The surface that the binder covers belongs to a STAS/SEC14 domain-containing protein from an unclassified Hymenobacter. It is mostly helical, with a short stretch of strand at one edge, and it mixes oily side chains with acidic ones. The binder is a small helical protein of 88 residues. Every structure here was computed, and every effect rests on how a structure prediction model judged the interface. Nothing was measured, and whether any of these designs really binds is unknown.

Target sequence: MIFTRKSLYLQYHEPLKLLRWQWQGPLSQARFEEAFQELLFITLHYDVQRWMADTRGLPPLGPQEQAWLSEEWLPEFGLNTAVHHLALILPDSLHNQLILETALHEAHQYDCGLIQFFNCAPAALDWLTRSPDEAELLERQWQLSVGARKQVA

Starting binder sequence: MKRKVRRELYRAFRDVVREYEKENPDGPDVLDFLGVFAYPDFLRFIRDPDAVKEQARETVSDAFGGEEFEFLLDAVFDALKEVFRRNQ

Backbone model:
């Protein structure tokens, strides 16, 4: 299932309880907090177990977003969700990469299970899925839906 | 009280919304309803549940038409109040 929120493209694959997301649009502290609160509730609603964060489209994070992510959001995510595999596709900028790596290093203390970094979506999907065919299907569905939306915008 | 109660509030919210979705497969998209609730509103609920419910009702009514989510909103807030009662 592919769907869109204000700041997010999302894919949910029920057989694996896998949630993939990618940022869309401008960044502000309010939009960042709103999007991450939605991610938390969606993760709880579907009992998500496998998380794929595609941060390649994420605008530069400021100190307020970094502090809120580490101090407010991450503890609630780690303590309240059943996520046991977290794949992060590294962001385009070194700035955001350092921020996200720092936050995920802190996430180890919340027992989020296995956390891995990747350079591309196919590699992350190979790690998160049970077969190459399942990984290819999910990436194809994403590209046919989200890829088409980005070309029109 | 803070973390334990918040965890129970998140679970109560999730369970009500999932049950509503199962009972109403042709109903409104519950993902739009999830976007109404922010983390700070749950913390404020402990202090003033009536104010939080009224704020949520106004937001839902403005965005989606109030009738579509009024039953869900009432069910959610009833479940949240029960969690609060149990954790005095």
């Amino acid at each position: 299932m592919i769907f869109t929120r204000k700041s997010l493209y999302l894919q949910y694959h029920e057989p694996l309880k896998l949630l993939r997301w990618q940022w869309q649009g401008p960044l502000s502290q309010a939009r960042f907090e709103e999007a991450f609160q939605e991610l938390l509730f969606i993760t709880l609603h579907y009992d998500v177990q496998r998380w794929m964060a595609d941060t390649r489209g994420l605008p530069p994070l400021g100190p307020q977003e970094q502090a809120w992510l580490s101090e407010e959001w991450l503890p609630e995510f780690g303590l309240n969700t059943a996520v046991h595999h977290l794949a992060l596709i590294l962001p385009d900028s070194l700035h955001n990469q350092l921020i996200l790596e720092t936050a995920l290093h802190e996430a180890h203390q919340y027992d989020c299970g296995l956390i891995q970094f990747f350079n591309c979506a196919p590699a992350a999907l190979d790690w998160l899925t049970r077969s190459p065919d399942e990984a290819e299907l999910l990436e194809r569905q994403w590209q046919l839906s989200v890829g088409a939306r980005k070309q029109v915008a | 009280m803070k973390r334990k109660v918040r965890r129970e509030l998140y679970r109560a919210f999730r369970d009500v919304v999932r049950e509503y979705e199962k009972e109403n497969p042709d109903g409104p998209d519950v993902l739009d309803f999830l976007g109404v609730f922010a983390y700070p509103d749950f913390l404020r609920f402990i202090r003033d549940p009536d104010a939080v419910k009224e704020q949520a009702r106004e937001t839902v009514s403005d965005a989606f038409g109030g009738e579509e989510f009024e039953f869900l909103l009432d069910a959610v807030f009833d479940a949240l109040k029960e969690v609060f009662r149990r954790n005095q």

On the target, L40, F41, I42 and L44 supply much of the oily character, H45 and Y46 sit beside them, and E38, E72 and E76 bring negative charge. F3 and R5 lie on the strands, and L79 and N80 are further along a helix. Each candidate below changes the running best, which at first is the starting binder.

## Candidate 1: positions 38 and 63

Incorporating A to L at position 38 together with A to R at position 63 was predicted to reduce affinity. The starting binder stayed the running best. Position 38 is in a loop of the binder and position 63 is in its fourth helix. The first replacement enlarges an oily side chain, and the second puts a long, charged one where a small one had been. Neither the starting binder nor this candidate had a reliably placed interface, so the contacts cannot explain the drop or divide it between the two replacements.

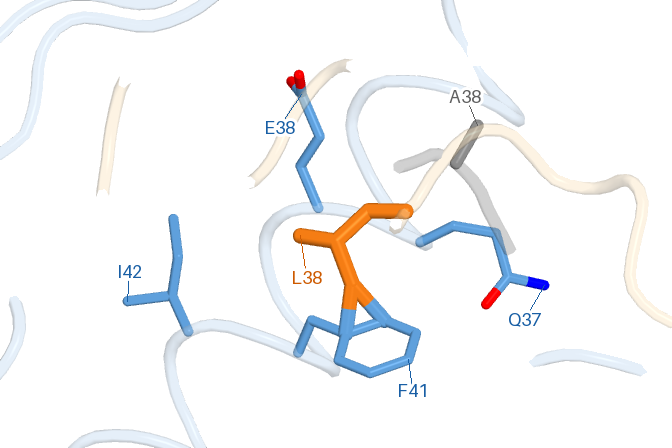
A to L at binder position 38, with the old side chain in gray, the new one in orange and target residues Q37, E38, F41 and I42 in blue. Here and below, any dashes link polar atoms that lie close in one sampled model; only those that persist from model to model count as bonds in the text.

## Candidate 2: position 37

Judged against the running best, the F to H variant at position 37 was predicted to have a looser hold on the target, and it was not carried forward. This loop residue of the binder changed from a large, oily aromatic ring to a smaller, more polar one. Losing oily surface may have counted against it, since the target offers F41 nearby. That is only an inference, because the model again placed neither version with confidence.

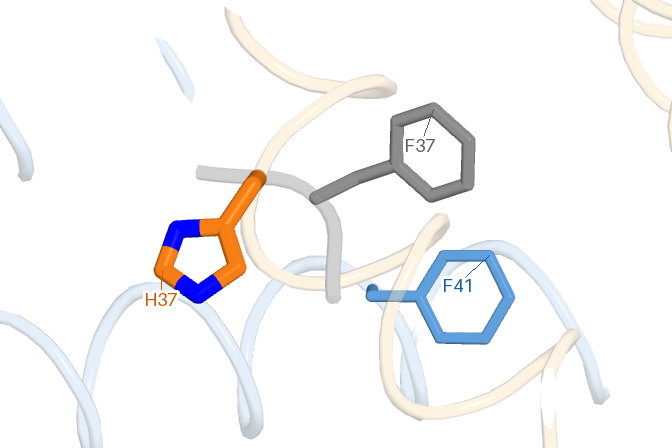
F to H at binder position 37, shown with target residue F41.

## Candidate 3: positions 35 and 39

For G to A at position 35 with Y to I at position 39, the predicted status was affinity greatly improved over the running best. Both replacements were carried forward. Position 35 is in the binder's second helix and position 39 in its third. A dependable interface now appeared: the binder's I39 lay against the target's L40 and F41, while A35 made only slight contact with the target's E38. An oily isoleucine plausibly suits those oily neighbors. The two replacements arrived together, however, so the gain cannot be credited to either alone.

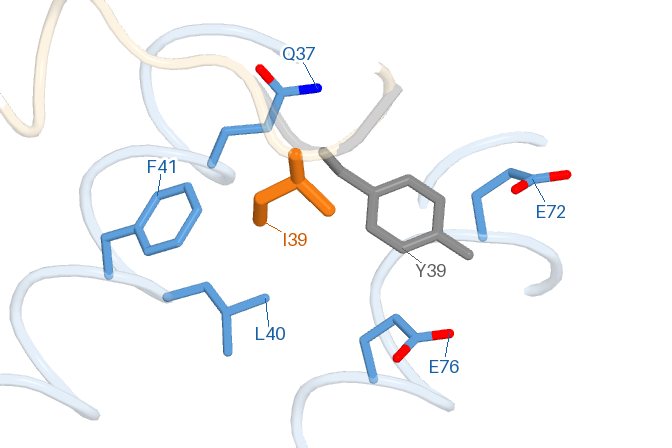
Y to I at binder position 39, shown with target residues Q37, L40, F41, E72 and E76.

## Candidate 4: position 38

Predicted binding affinity following A to S at position 38 turned out much higher, and the serine was carried forward. This is the loop position seen in the first candidate. Serine is nearly as small as alanine but polar, and its own contacts hardly changed: both residues only grazed the target's Q37 and F41. The differences lay elsewhere. The binder's R7 gained a side-chain hydrogen bond to the backbone of the target's L79, and R14 and V17 came to rest against H45, while L31 lost its contact with Y46. The contacts do not show how the serine led to these shifts.

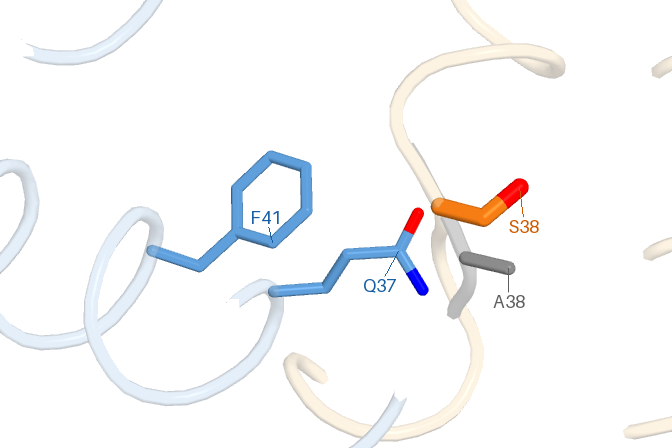
A to S at binder position 38, shown with target residues Q37 and F41.

## Candidate 5: position 43

Incorporating L to K at position 43 was predicted to boost affinity, and the lysine was carried forward. In the binder's third helix, L43 had no lasting contact with the target. K43 formed a salt bridge with the target's E72, although the binder's F13 lost its packing against F41. The likely reason for the gain is charge: a positive side chain suits an acidic neighbor, where an oily one had nothing to offer it.

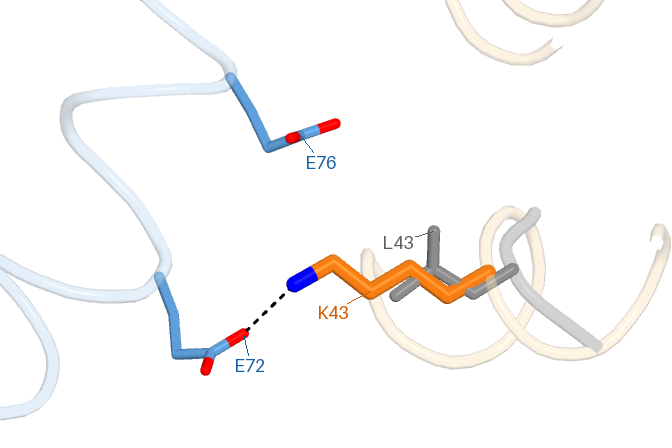
L to K at binder position 43, shown with target residues E72 and E76.

## Candidate 6: positions 18 and 21

Judged against the running best, the variant with R to L at position 18 and E to P at position 21 was predicted to have a far looser hold. It was set aside. Both positions are in the binder's first helix. R18 had rested against the target's H45 while its side chain made a hydrogen bond to that residue's backbone, and E21 had made a hydrogen bond to H45 as well. The candidate had no reliably placed interface. Neither leucine nor proline has a side chain that can form hydrogen bonds, which may account for the loss, but the pair does not reveal which change mattered more.

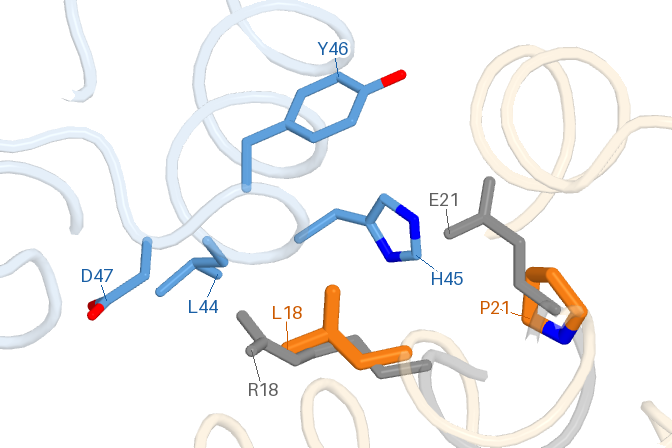
R to L at binder position 18 and E to P at position 21, shown with target residues L44, H45, Y46 and D47.

## Candidate 7: positions 3 and 7

For R to Q at position 3 with R to K at position 7, the predicted status was affinity retained from the running best. The running best therefore stayed as it was. Both residues are near the start of the binder's first helix. R3 had packed against the target's L79, and Q3 only brushed it. R7 had made a side-chain hydrogen bond to the backbone of L79, whereas K7 touched L79 and N80 lightly. Since these contacts weakened without a predicted cost, this edge of the interface probably contributes little.

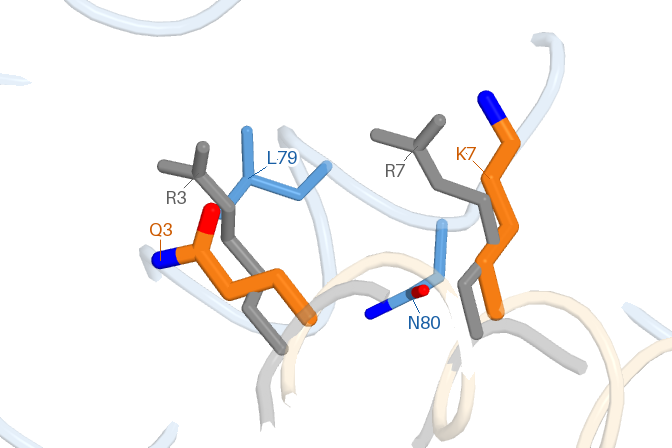
R to Q at binder position 3 and R to K at position 7, shown with target residues L79 and N80.

## Candidate 8: positions 17 and 34

Predicted binding affinity following V to K at position 17 and L to M at position 34 turned out much lower, and neither replacement was kept. V17, in the binder's first helix, had made light contact with the target's H45. L34, in the second, had packed against F41 and H45. Afterward neither position had a reliable place. Lysine brings charge to an oily position, while methionine stays oily, so the lysine is the more drastic change. Even so, the two came together and the loss cannot be assigned.

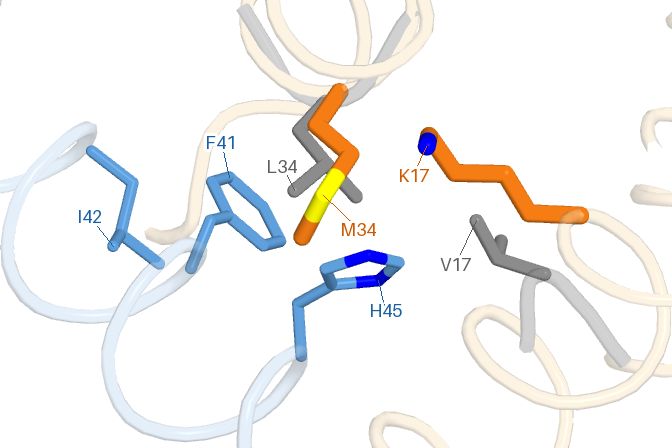
V to K at binder position 17 and L to M at position 34, shown with target residues F41, I42 and H45.

## Candidate 9: position 18

Incorporating R to K at position 18 was predicted to reduce affinity sharply, so arginine remained. This replacement keeps the positive charge in the binder's first helix. K18 still lay against the target's H45, but the side-chain hydrogen bond to the H45 backbone was gone, and the binder's A35 also lost its packing against E38. Positive charge alone was evidently not enough in the prediction; the lost hydrogen bond is the likeliest reason.

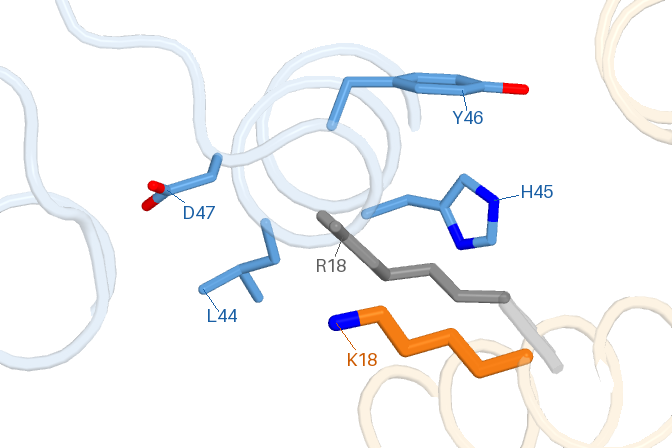
R to K at binder position 18, shown with target residues L44, H45, Y46 and D47.

## Candidate 10: position 44

Judged against the running best, the R to E variant at position 44 was predicted to have a far looser hold, and it was not carried forward. The replacement reverses a charge in the binder's third helix, yet neither side chain had a lasting contact with the target. Other contacts rearranged. The binder's Y10 lost its hydrogen bond to E76, F37 its packing against F41, and I39 its backbone hydrogen bond to Q37. In exchange, F13 and I39 packed against F41, and R18 formed a salt bridge with D47. The charge reversal may be to blame, but the contacts do not show how.

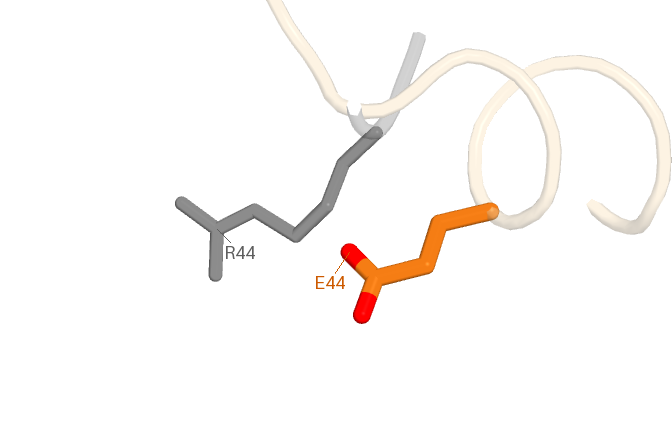
R to E at binder position 44, where no target residue is close enough to be drawn.

## Candidate 11: position 67

For E to G at position 67, the predicted status was affinity retained from the running best, which stayed unchanged. This loop residue of the binder had no lasting contact with the target as glutamate, and none as glycine. Removing its charge and its whole side chain probably made no difference because the position takes no direct part in the interface.

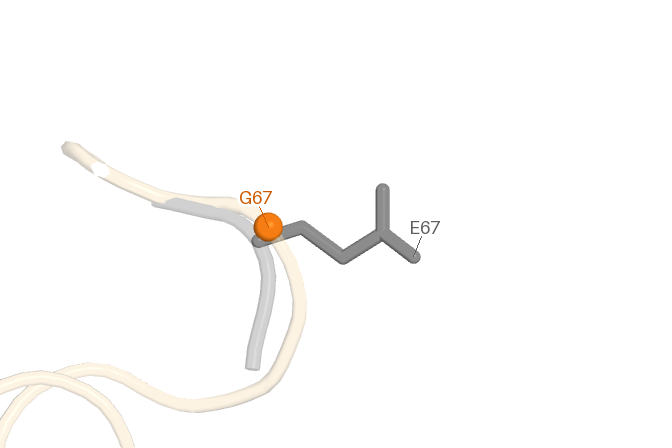
E to G at binder position 67, where no target residue is close enough to be drawn.

## Candidate 12: position 10

Predicted binding affinity following Y to K at position 10 turned out much lower, and tyrosine was kept. In the binder's first helix, Y10 had packed against the target's F41, L44, E76 and N80 and had made a hydrogen bond to E76. K10 had no reliable place at all. Lysine's positive charge might have suited E76, but it has no aromatic ring to cover the oily F41 and L44, which probably cost more.

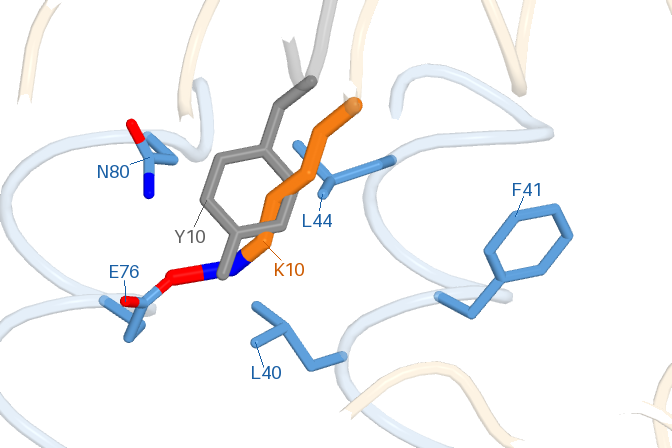
Y to K at binder position 10, shown with target residues L40, F41, L44, E76 and N80.

## Candidate 13: position 7

Incorporating R to V at position 7 was predicted not to alter affinity, and the running best kept its arginine. The side-chain hydrogen bond from R7 to the backbone of the target's L79 disappeared, leaving V7 in light contact with L79 and N80. A short, oily side chain thus did as well as a long, charged one, which suggests that this hydrogen bond matters little to the prediction.

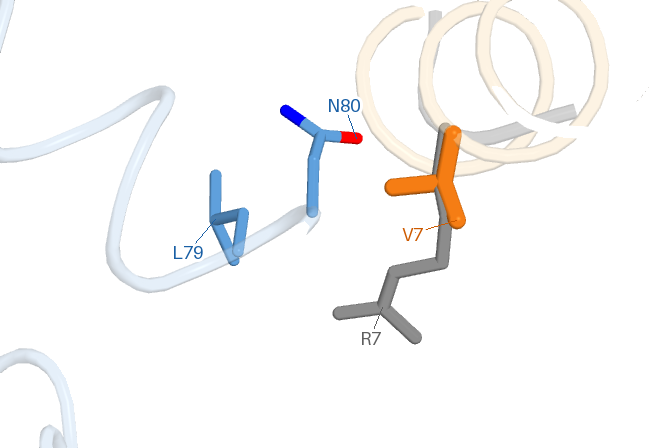
R to V at binder position 7, shown with target residues L79 and N80.

## Candidate 14: position 31

Judged against the running best, the L to I variant at position 31 was predicted to have a far looser hold, and leucine stayed. In the binder's second helix, L31 had packed against the target's F3 while its backbone made a hydrogen bond to R5. I31 had no reliable place. The two side chains are similarly oily and equal in size, differing only in where they branch, so shape is the likeliest reason.

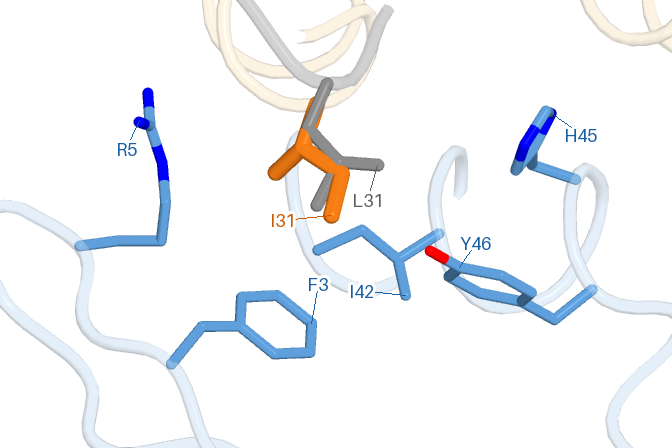
L to I at binder position 31, shown with target residues F3, R5, I42, H45 and Y46.

## Candidate 15: position 10

For Y to M at position 10, the predicted status was affinity greatly diminished versus the running best, and the tyrosine was retained. Unlike K10, M10 stayed in place, packing against the target's L40, F41 and L44. It lost the contacts with E76 and N80, including the hydrogen bond to E76. Elsewhere, the binder's F13 gained packing against F41, F37 lost its own, and I39 lost both its packing against Q37 and its backbone hydrogen bond to that residue. Methionine is oily but has neither an aromatic ring nor a hydroxyl group, so oiliness alone was probably insufficient.

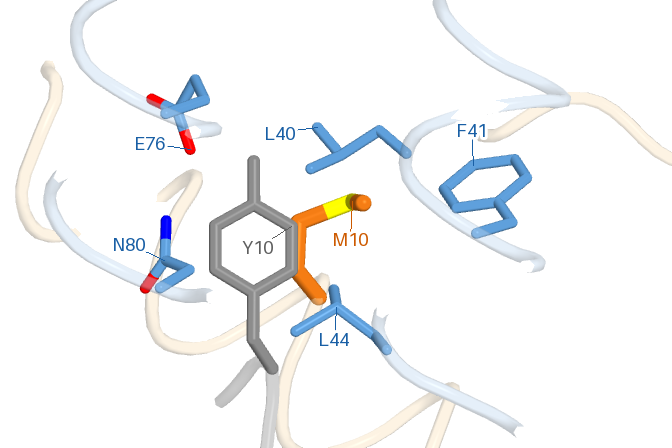
Y to M at binder position 10, shown with target residues L40, F41, L44, E76 and N80.

## Candidate 16: positions 18 and 21

Predicted binding affinity following R to Y at position 18 and E to D at position 21 turned out much lower, and neither replacement was kept. The contacts that the binder's R18 and E21 had made with the target's H45 were no longer reliably placed. Tyrosine lacks arginine's positive charge, and aspartate keeps glutamate's negative charge on a shorter side chain. Either change might have hurt, and the pair cannot separate them.

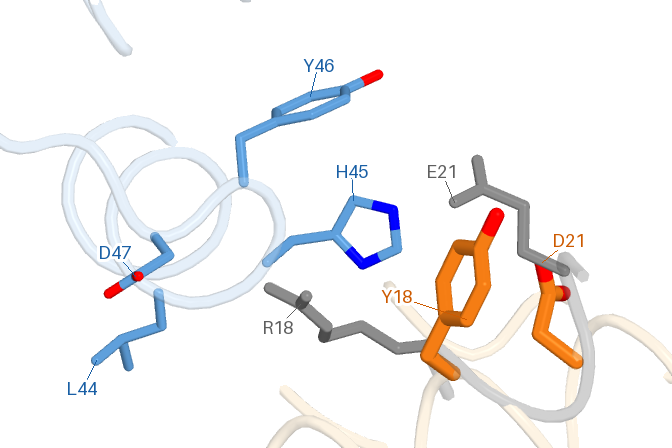
R to Y at binder position 18 and E to D at position 21, shown with target residues L44, H45, Y46 and D47.

## The best design and what the target wants

The overall best was the design reached with candidate 5. It differs from the starting binder by A35, S38, I39 and K43, and its predicted affinity is far higher.

Final binder sequence: MKRKVRRELYRAFRDVVREYEKENPDGPDVLDFLAVFSIPDFKRFIRDPDAVKEQARETVSDAFGGEEFEFLLDAVFDALKEVFRRNQ

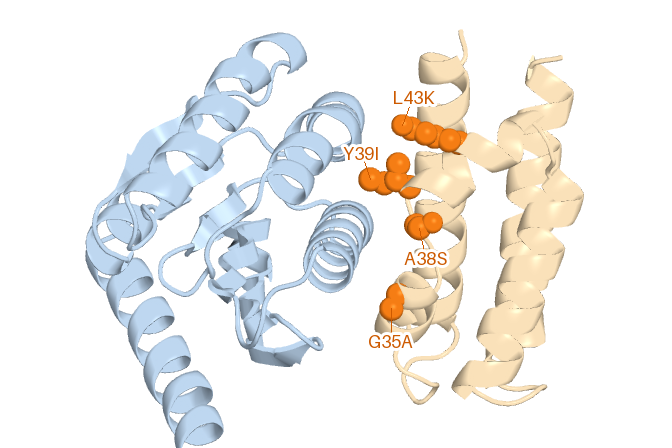
The whole final complex, with the target in pale blue, the binder in pale orange and the side chains that differ from the starting binder as orange spheres.

The predictions favor a binder whose first helix carries two demanding positions. Position 10 wants tyrosine, which covers the target's F41 and L44 while bonding to E76; lysine and methionine both fell far short. Position 18 wants arginine, bonded to the backbone of H45; lysine alone was a large loss, and leucine and tyrosine fared badly in company with changes at position 21. Glutamate at 21 is therefore worth keeping, though its own share is unproven.

In the second helix, position 31 wants leucine against F3, and isoleucine is best avoided. Oily residues at 17 and 34 also look worth keeping, with the doubt that they were changed only together. Alanine at 35 and isoleucine at 39 arrived as a favorable pair. In the loop between them, small, polar serine suits 38, and phenylalanine at 37 was preferred to histidine. In the third helix, lysine at 43 answers the acidic E72, while glutamate at 44 is to be avoided even though that position touches nothing.

Positions 7 and 67 tolerated change, as did position 3 when changed along with 7, so they offer the most freedom. The broader lesson is to match oily side chains to the F41 region and positive charge to the target's acids, and to protect the specific hydrogen bonds at E76 and H45.